# Designing a minibinder for a KfrA protein

The target is the KfrA N-terminal DNA-binding domain-containing protein from Catenovulum agarivorans.

Target sequence: MSNIEQAIQSALNTICELHQQNKNISVASVKNHNPLPLPLPAITRAITAFKENPQSYLDTWQENHQSDTVVEIPPVNNTNKALEQRVSQLEQQVAELQKVLAQLQNKAS

Starting binder: SPPPEAAADALEYEMNKMIVKVMDILKENDQDLYDQIMNFEGDMPAFYSFVTKIAKKYLDKINN

Predicted starting complex, target first:
Amino acid sequence: MSNIEQAIQSALNTICELHQQNKNISVASVKNHNPLPLPLPAITRAITAFKENPQSYLDTWQENHQSDTVVEIPPVNNTNKALEQRVSQLEQQVAELQKVLAQLQNKAS
Amino acid sequence: SPPPEAAADALEYEMNKMIVKVMDILKENDQDLYDQIMNFEGDMPAFYSFVTKIAKKYLDKINN
């Protein structure tokens, strides 16, 4: 199993723990609740995979794990202004990548 | 209207889905660019910009 695959599995374990605790599943929460630093590509893939088929990962995880590795997240200082700026930035980044991805999938620009 | 935190989380998830699609395309078609994404170090806004940059680089490569 490659290092990236090991990181993805570690992220999936953390995601299952967060889900069972009814906590938000985001890149920030997975990163903060995992005891080891995880590469962002691994976290991104793990969250996407889990949300596409949550029950598959939960069934396997519940049979094999009771984990106590969850680290408390300090509160994020999010004012409405800071959140609005984050939303605006994300909207721009989503639009840009969406355009590029559409061209890649069509293979005819 | 949805709270700003919920809007940001939804947009983040849309980004993550697209990033995984780019990663899958590159894993099949250009291992070097795939490896560059997998070796990224930095914060999340920089990661999103980097993946978009790599996707544009690949698009330009296949259009030549």

Every structure here is predicted, and every verdict on binding is computed from those structures rather than measured.

## 1. What happens when L11A shortens a side chain in the binder's first helix?

L11A is predicted to be tolerated. The leucine rests against target V87, L90 and E91, whereas alanine reaches only L90. Nearby, binder E12 gains a hydrogen bond to the backbone of target V27, which may offset the lost packing. The starting binder remains the template, the best design so far, on which each new mutant is built.

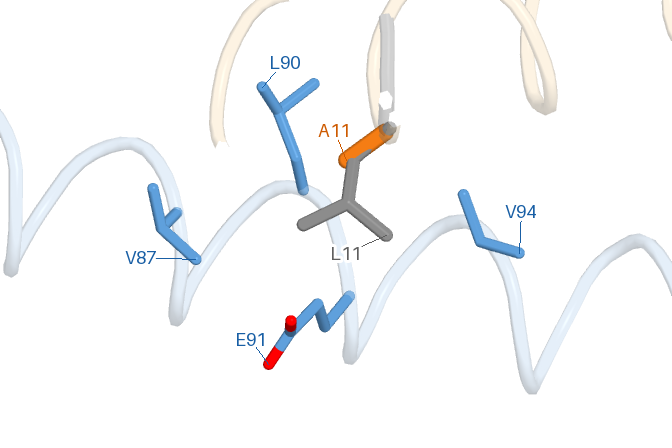
L11A beside target V87, L90, E91 and V94, with the old side chain in gray, the new one in orange and the target's residues in blue. Throughout, dashed lines are the polar contacts of just the one model drawn; the text counts only contacts that most of the models share.

## 2. How does the first helix respond to the charge added by M18R?

The prediction is that M18R is tolerated. Arginine keeps the methionine's contacts with target V94, L97, Q98 and L101 and adds a hydrogen bond to Q98. Its long carbon stem can plausibly stand in for methionine while its charged tip finds a polar partner. Binder E14, I19 and V22 also pick up contacts along this target helix, but there is no net gain, and the template keeps M18.

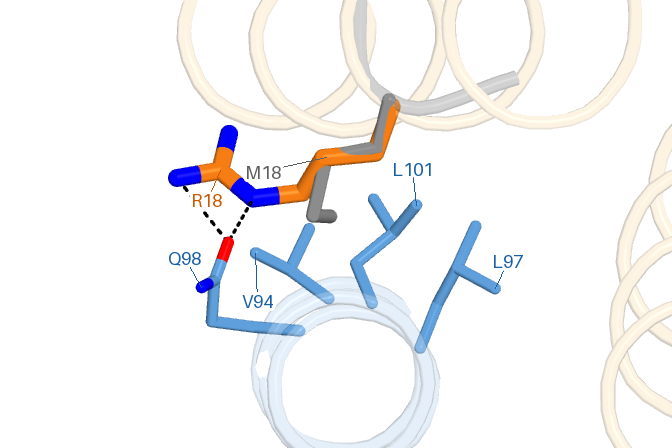
M18R with target V94, L97, Q98 and L101.

## 3. What does Y48R do in the binder's third helix?

Y48R is predicted to be advantageous. Both tyrosine and arginine lie against target L90 and Q93, but arginine also forms a hydrogen bond to Q93. A flexible side chain with a polar tip seems to suit this pairing of a hydrocarbon with an amide. Elsewhere, binder M23 gains contact with target P41, while binder E12 loses its packing against target V27. This mutant becomes the template.

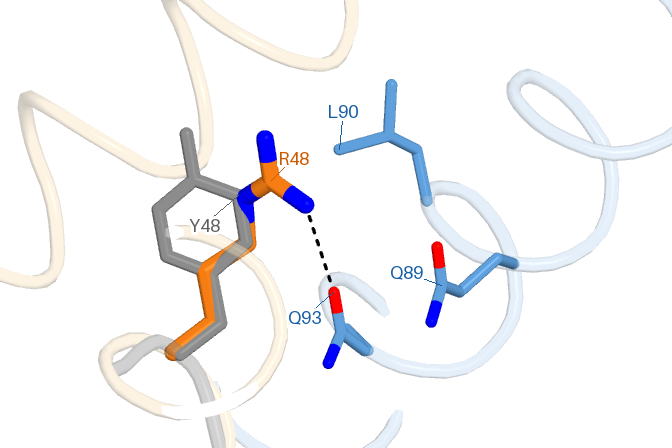
Y48R with target Q89, L90 and Q93.

## 4. What comes of placing a large ring in the second helix with M38W?

This mutation is predicted to be damaging. Methionine touches target I4 and P41, and tryptophan keeps those contacts while extending to I8, P39 and A42. Touching more of the target evidently does not guarantee a better fit. The rigid ring may be harder to accommodate than a flexible methionine, although the contacts alone do not show why. M38 stays.

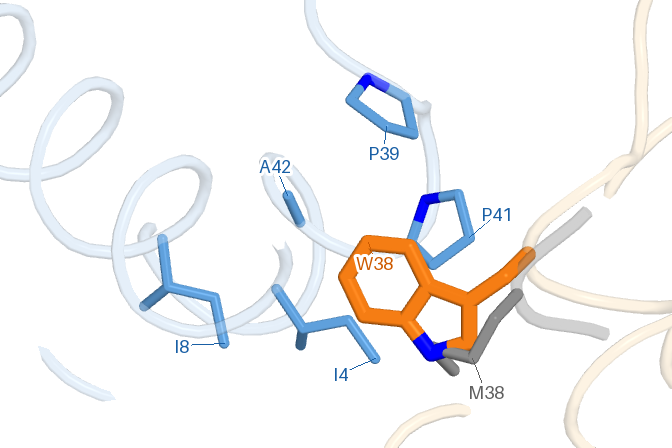
M38W among target I4, I8, P39, P41 and A42.

## 5. How does A7E fare near the start of the first helix?

A7E is predicted to be tolerated. Alanine only grazes target V87. The longer glutamate settles against it, but also brings a negative charge close to target E91. The added packing and the repulsion may roughly cancel, and the template is unchanged.

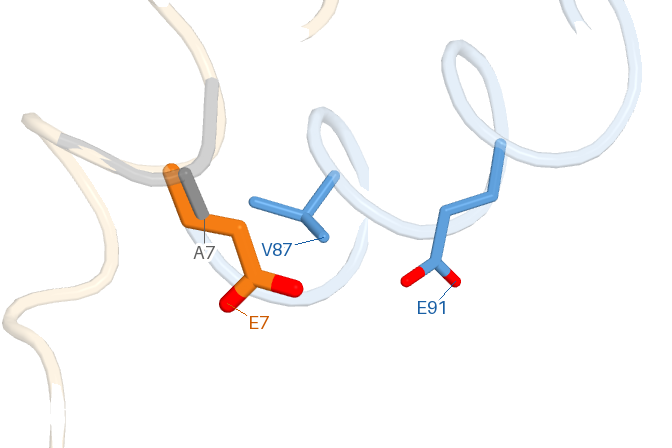
A7E with target V87 and E91.

## 6. What is the combined effect of I19T, N39S and D43G?

Together they are predicted to be severely damaging. Position 19, in the first helix, contacts target T44 as either isoleucine or threonine. Position 39, in the second helix, has no lasting target contact in either form, and loop position 43 only brushes target L40 before and after.

These contacts do not explain so large a loss. Threonine offers less hydrophobic surface, and glycine could loosen the loop, but no mutation can be singled out. None is kept.

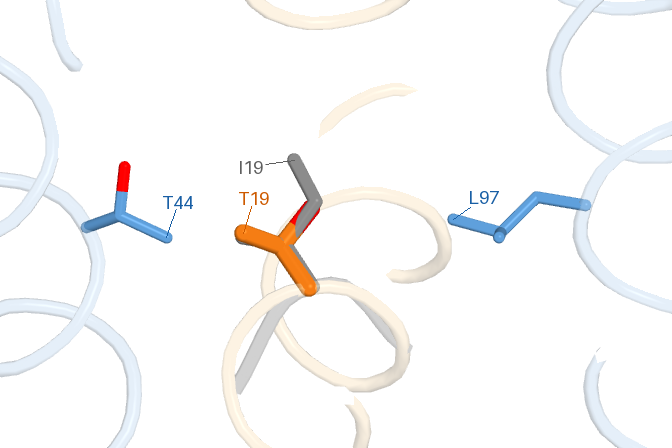
I19T with target T44 and L97.

## 7. Does K17R, an exchange of positive side chains, make a difference?

K17R is predicted to be tolerated, with no appreciable change. Lysine and arginine alike make only glancing contact with target T48 from the first helix. The charge is preserved and no new partner appears, which fits a position at the margin of the interface. The template retains K17.

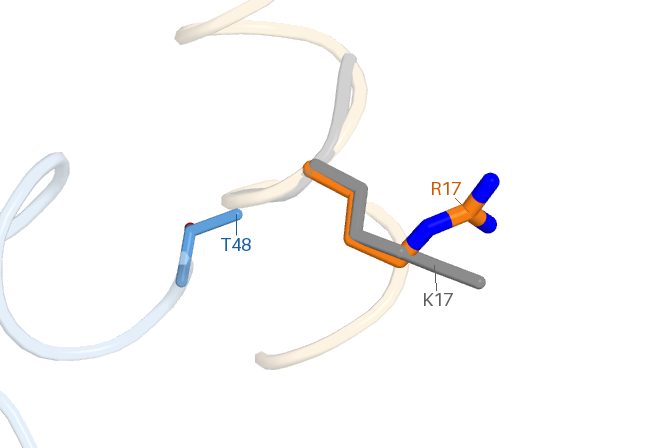
K17R beside target T48.

## 8. What follows when D24N removes a charge from the first helix?

The predicted effect is damaging. The binder's aspartate forms a salt bridge with target R45, and asparagine, similar in size but neutral, replaces it with a hydrogen bond. Binder M23 also loses its packing against target P41. The result suggests that the negative charge matters opposite R45, beyond what hydrogen bonding alone supplies. D24 stays.

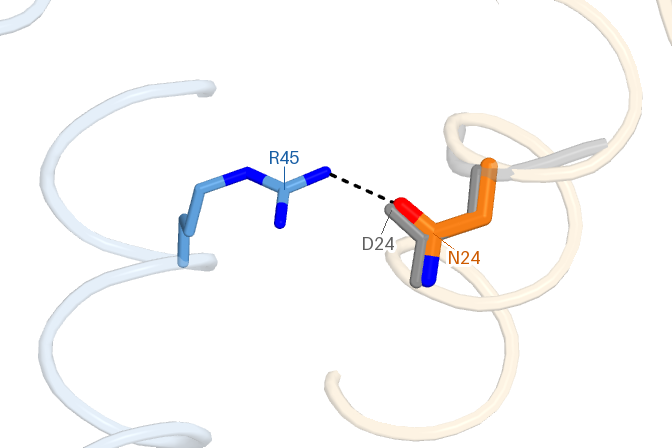
D24N opposite target R45.

## 9. How do P4Q, K17E and K21S act together in the first helix?

As a group, they are predicted to be tolerated. Glutamine takes over the proline's contact with target L83, and serine still meets target L101. Position 17 remains on the fringe of target T48 despite its reversed charge. Binder E14 gains packing against target V94 and a hydrogen bond to Q98. These positions appear permissive, though opposing effects could be hidden within the group. The template does not change.

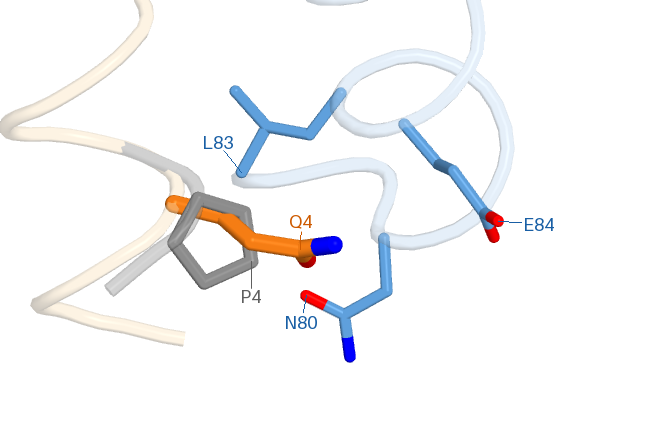
P4Q with target N80, L83 and E84.

## 10. What happens when N16L makes the middle of the first helix more hydrophobic?

N16L is predicted to be advantageous. Asparagine contacts only target T44, while leucine spans V27, T44 and I47. This largely nonpolar patch probably suits a hydrocarbon better than an amide, which must shed water to be buried. Binder Y13 also gains contact with target T48, although binder E5 loses contact with target L83. The new template carries both Y48R and N16L.

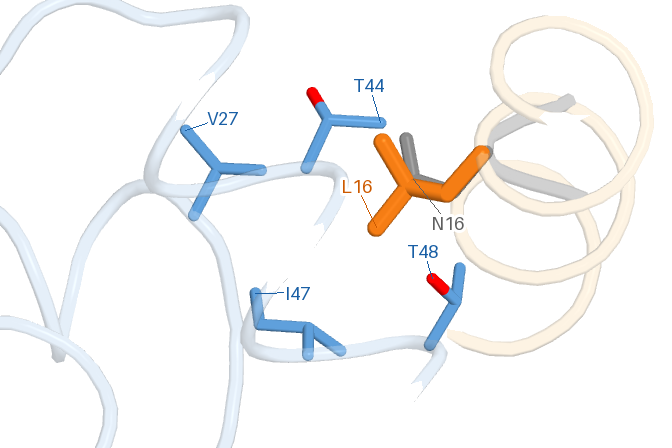
N16L with target V27, T44, I47 and T48.

## 11. What does T52I, another hydrophobic replacement, do in the third helix?

The mutant is predicted to be tolerated. In the current template, threonine touches target E96, and isoleucine extends this to Q93 and L97. Binder R48 gains a hydrogen bond to target Q89, but the hydrogen bond between the backbone of binder P45 and target Q93 disappears. The mutation seems to trade one set of interactions for another, and T52 is retained.

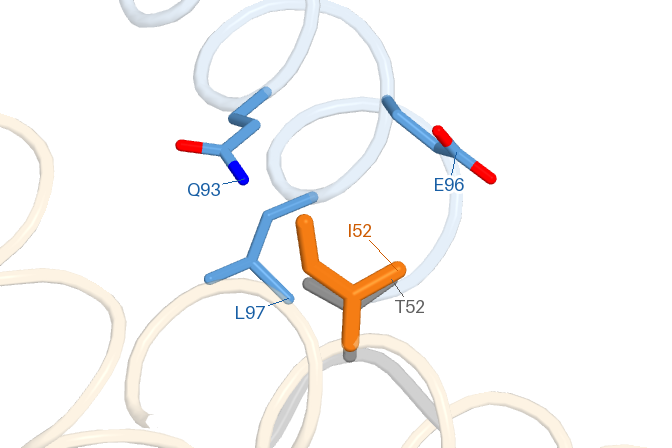
T52I with target Q93, E96 and L97.

## 12. Does side-chain branching matter for I62L, near the binder's C terminus?

I62L is predicted to be tolerated. Either isomer lies against target K107, so this end of the third helix seems indifferent to the change in shape. Far away, binder A8 loses its contact with target R86 and binder D9 loses its salt bridge to the same residue, without a clear overall cost. The template keeps I62.

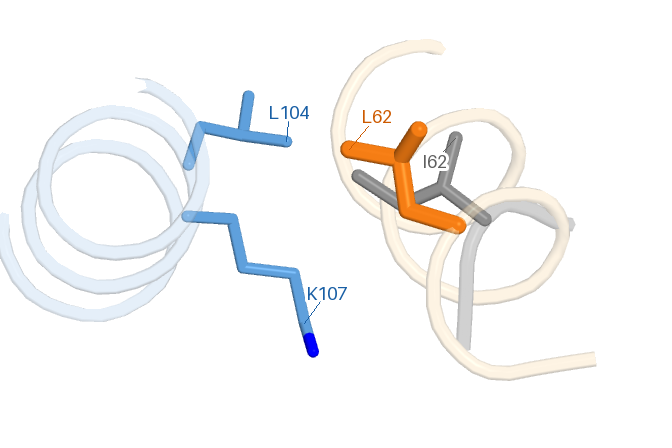
I62L with target L104 and K107.

## 13. How does A7E behave now that the template contains L16?

Once again, A7E is predicted to be tolerated. Alanine has no consistent target contact in this template, and glutamate again reaches target V87 while sitting near the like charge of E91. Binder E5 regains contact with target L83. The same balance of packing and repulsion may apply, and the mutation is not carried forward.

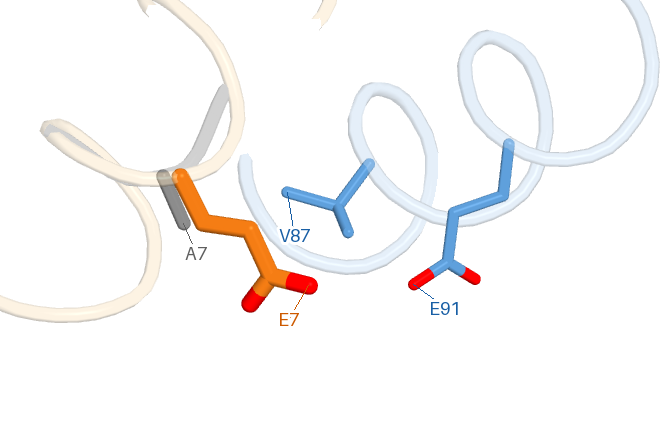
A7E on the updated template, with target V87 and E91.

## 14. What results from combining L11W, L16W and M23E in the first helix?

The combination is predicted to be damaging. W11 keeps the leucine's contacts with target L90 and E91 and adds V94. W16 meets the same target residues as leucine: V27, T44 and I47. E23 exchanges the methionine's faint contacts with target P41 and R45 for a salt bridge to R45.

The surrounding packing shifts as well. Binder I19 and V20 lose target T44, which binder M44 and F47 now touch instead. Binder F40 loses target L40, and binder E12 gains target L90. The bulky rings may displace their neighbors, but their effect cannot be separated from that of M23E. The template stands.

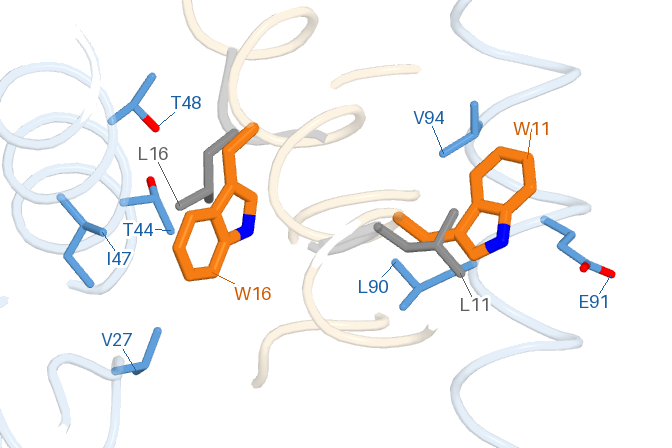
L16W and L11W with target V27, T44, I47, T48, L90, E91 and V94.

## 15. Where does the combination of P3S, L11I and M44A lead?

This mutant is predicted to be advantageous. Position 3, in the binder's opening loop, has no stable target contact as proline or serine. I11 touches target L90 and E91, just as leucine does. In the third helix, M44 lies against target V27 and L40, which alanine scarcely reaches.

Meanwhile, binder E12 gains packing against target S26 and a hydrogen bond to the backbone of V27, and binder E5 contacts target L83. A smaller residue at binder position 44 might let E12 settle closer. However, the same hydrogen bond appears with L11A, and no single mutation can be credited. All three enter the template.

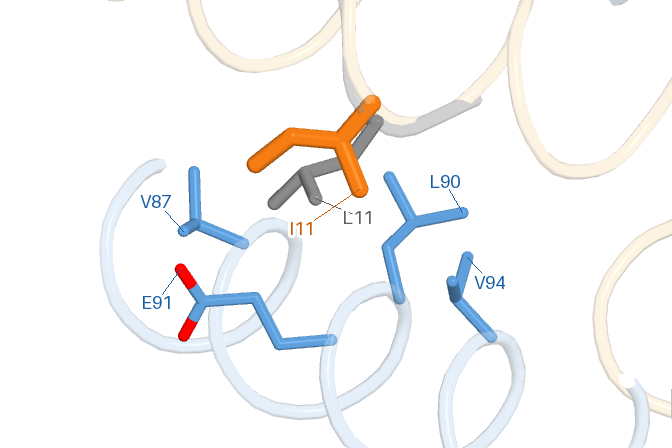
L11I with target V87, L90, E91 and V94.

## 16. What changes when M15I puts a branched side chain in the first helix?

M15I is predicted to be tolerated. Isoleucine preserves the methionine's contacts with target Q93, V94 and L97, suggesting that either hydrophobic shape can serve here. Binder D9 loses a hydrogen bond to target N24, and binder E12 loses its packing against target S26, with little overall consequence. M15 stays.

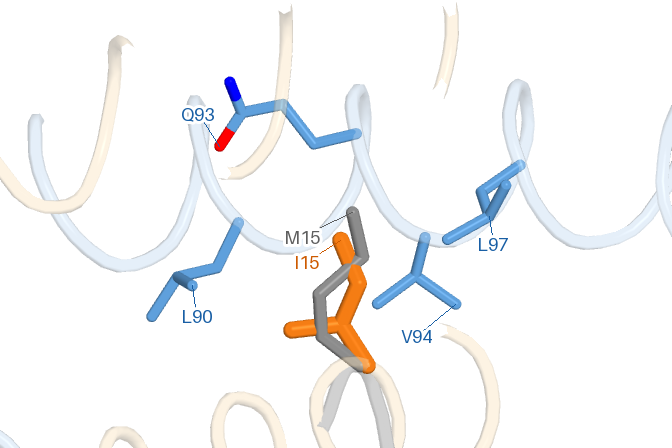
M15I with target L90, Q93, V94 and L97.

## What this target wants from a binder

The best design is mutant 15, which carries P3S, L11I, N16L, M44A and Y48R. It is predicted to be far better than the starting binder, and its interface is modelled with confidence.

Final binder: SPSPEAAADAIEYEMLKMIVKVMDILKENDQDLYDQIMNFEGDAPAFRSFVTKIAKKYLDKINN

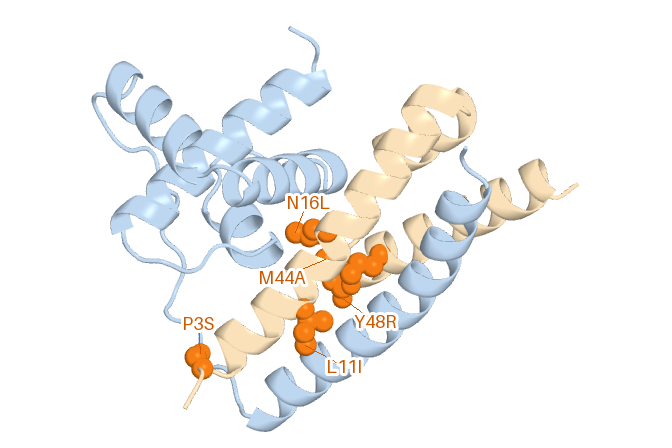
The final complex, with the target in pale blue, the binder in pale orange and the side chains that differ from the start as orange spheres.

The predictions favor a binder that covers two target surfaces. Along the helix running from target L83 to K107, binder I11, M15, M18 and L59 supply hydrophobic packing, and there is some latitude in the side chains at 11, 15 and 18. On the surface around target V27, L40, P41, T44 and I47, packing comes from binder L16, I19, V20, M23, M38 and F47. Here the predictions prefer leucine to asparagine at binder position 16, and methionine to tryptophan at 38.

Among polar contacts, they favor arginine at binder position 48, hydrogen bonded to target Q93, and a negative charge at 24, opposite target R45. The final model also pairs binder D9 and E12 with target R86, and binder K56 with target E96, though no mutant tests these directly. Binder positions 7, 17, 52 and 62 accept the replacements tried without predicted benefit.

The predictions argue against neutralizing binder D24 and against adding bulk simply to touch more of the target. They also disfavor L11W with L16W and M23E, and especially I19T with N39S and D43G, although the responsible mutations in each group remain unknown.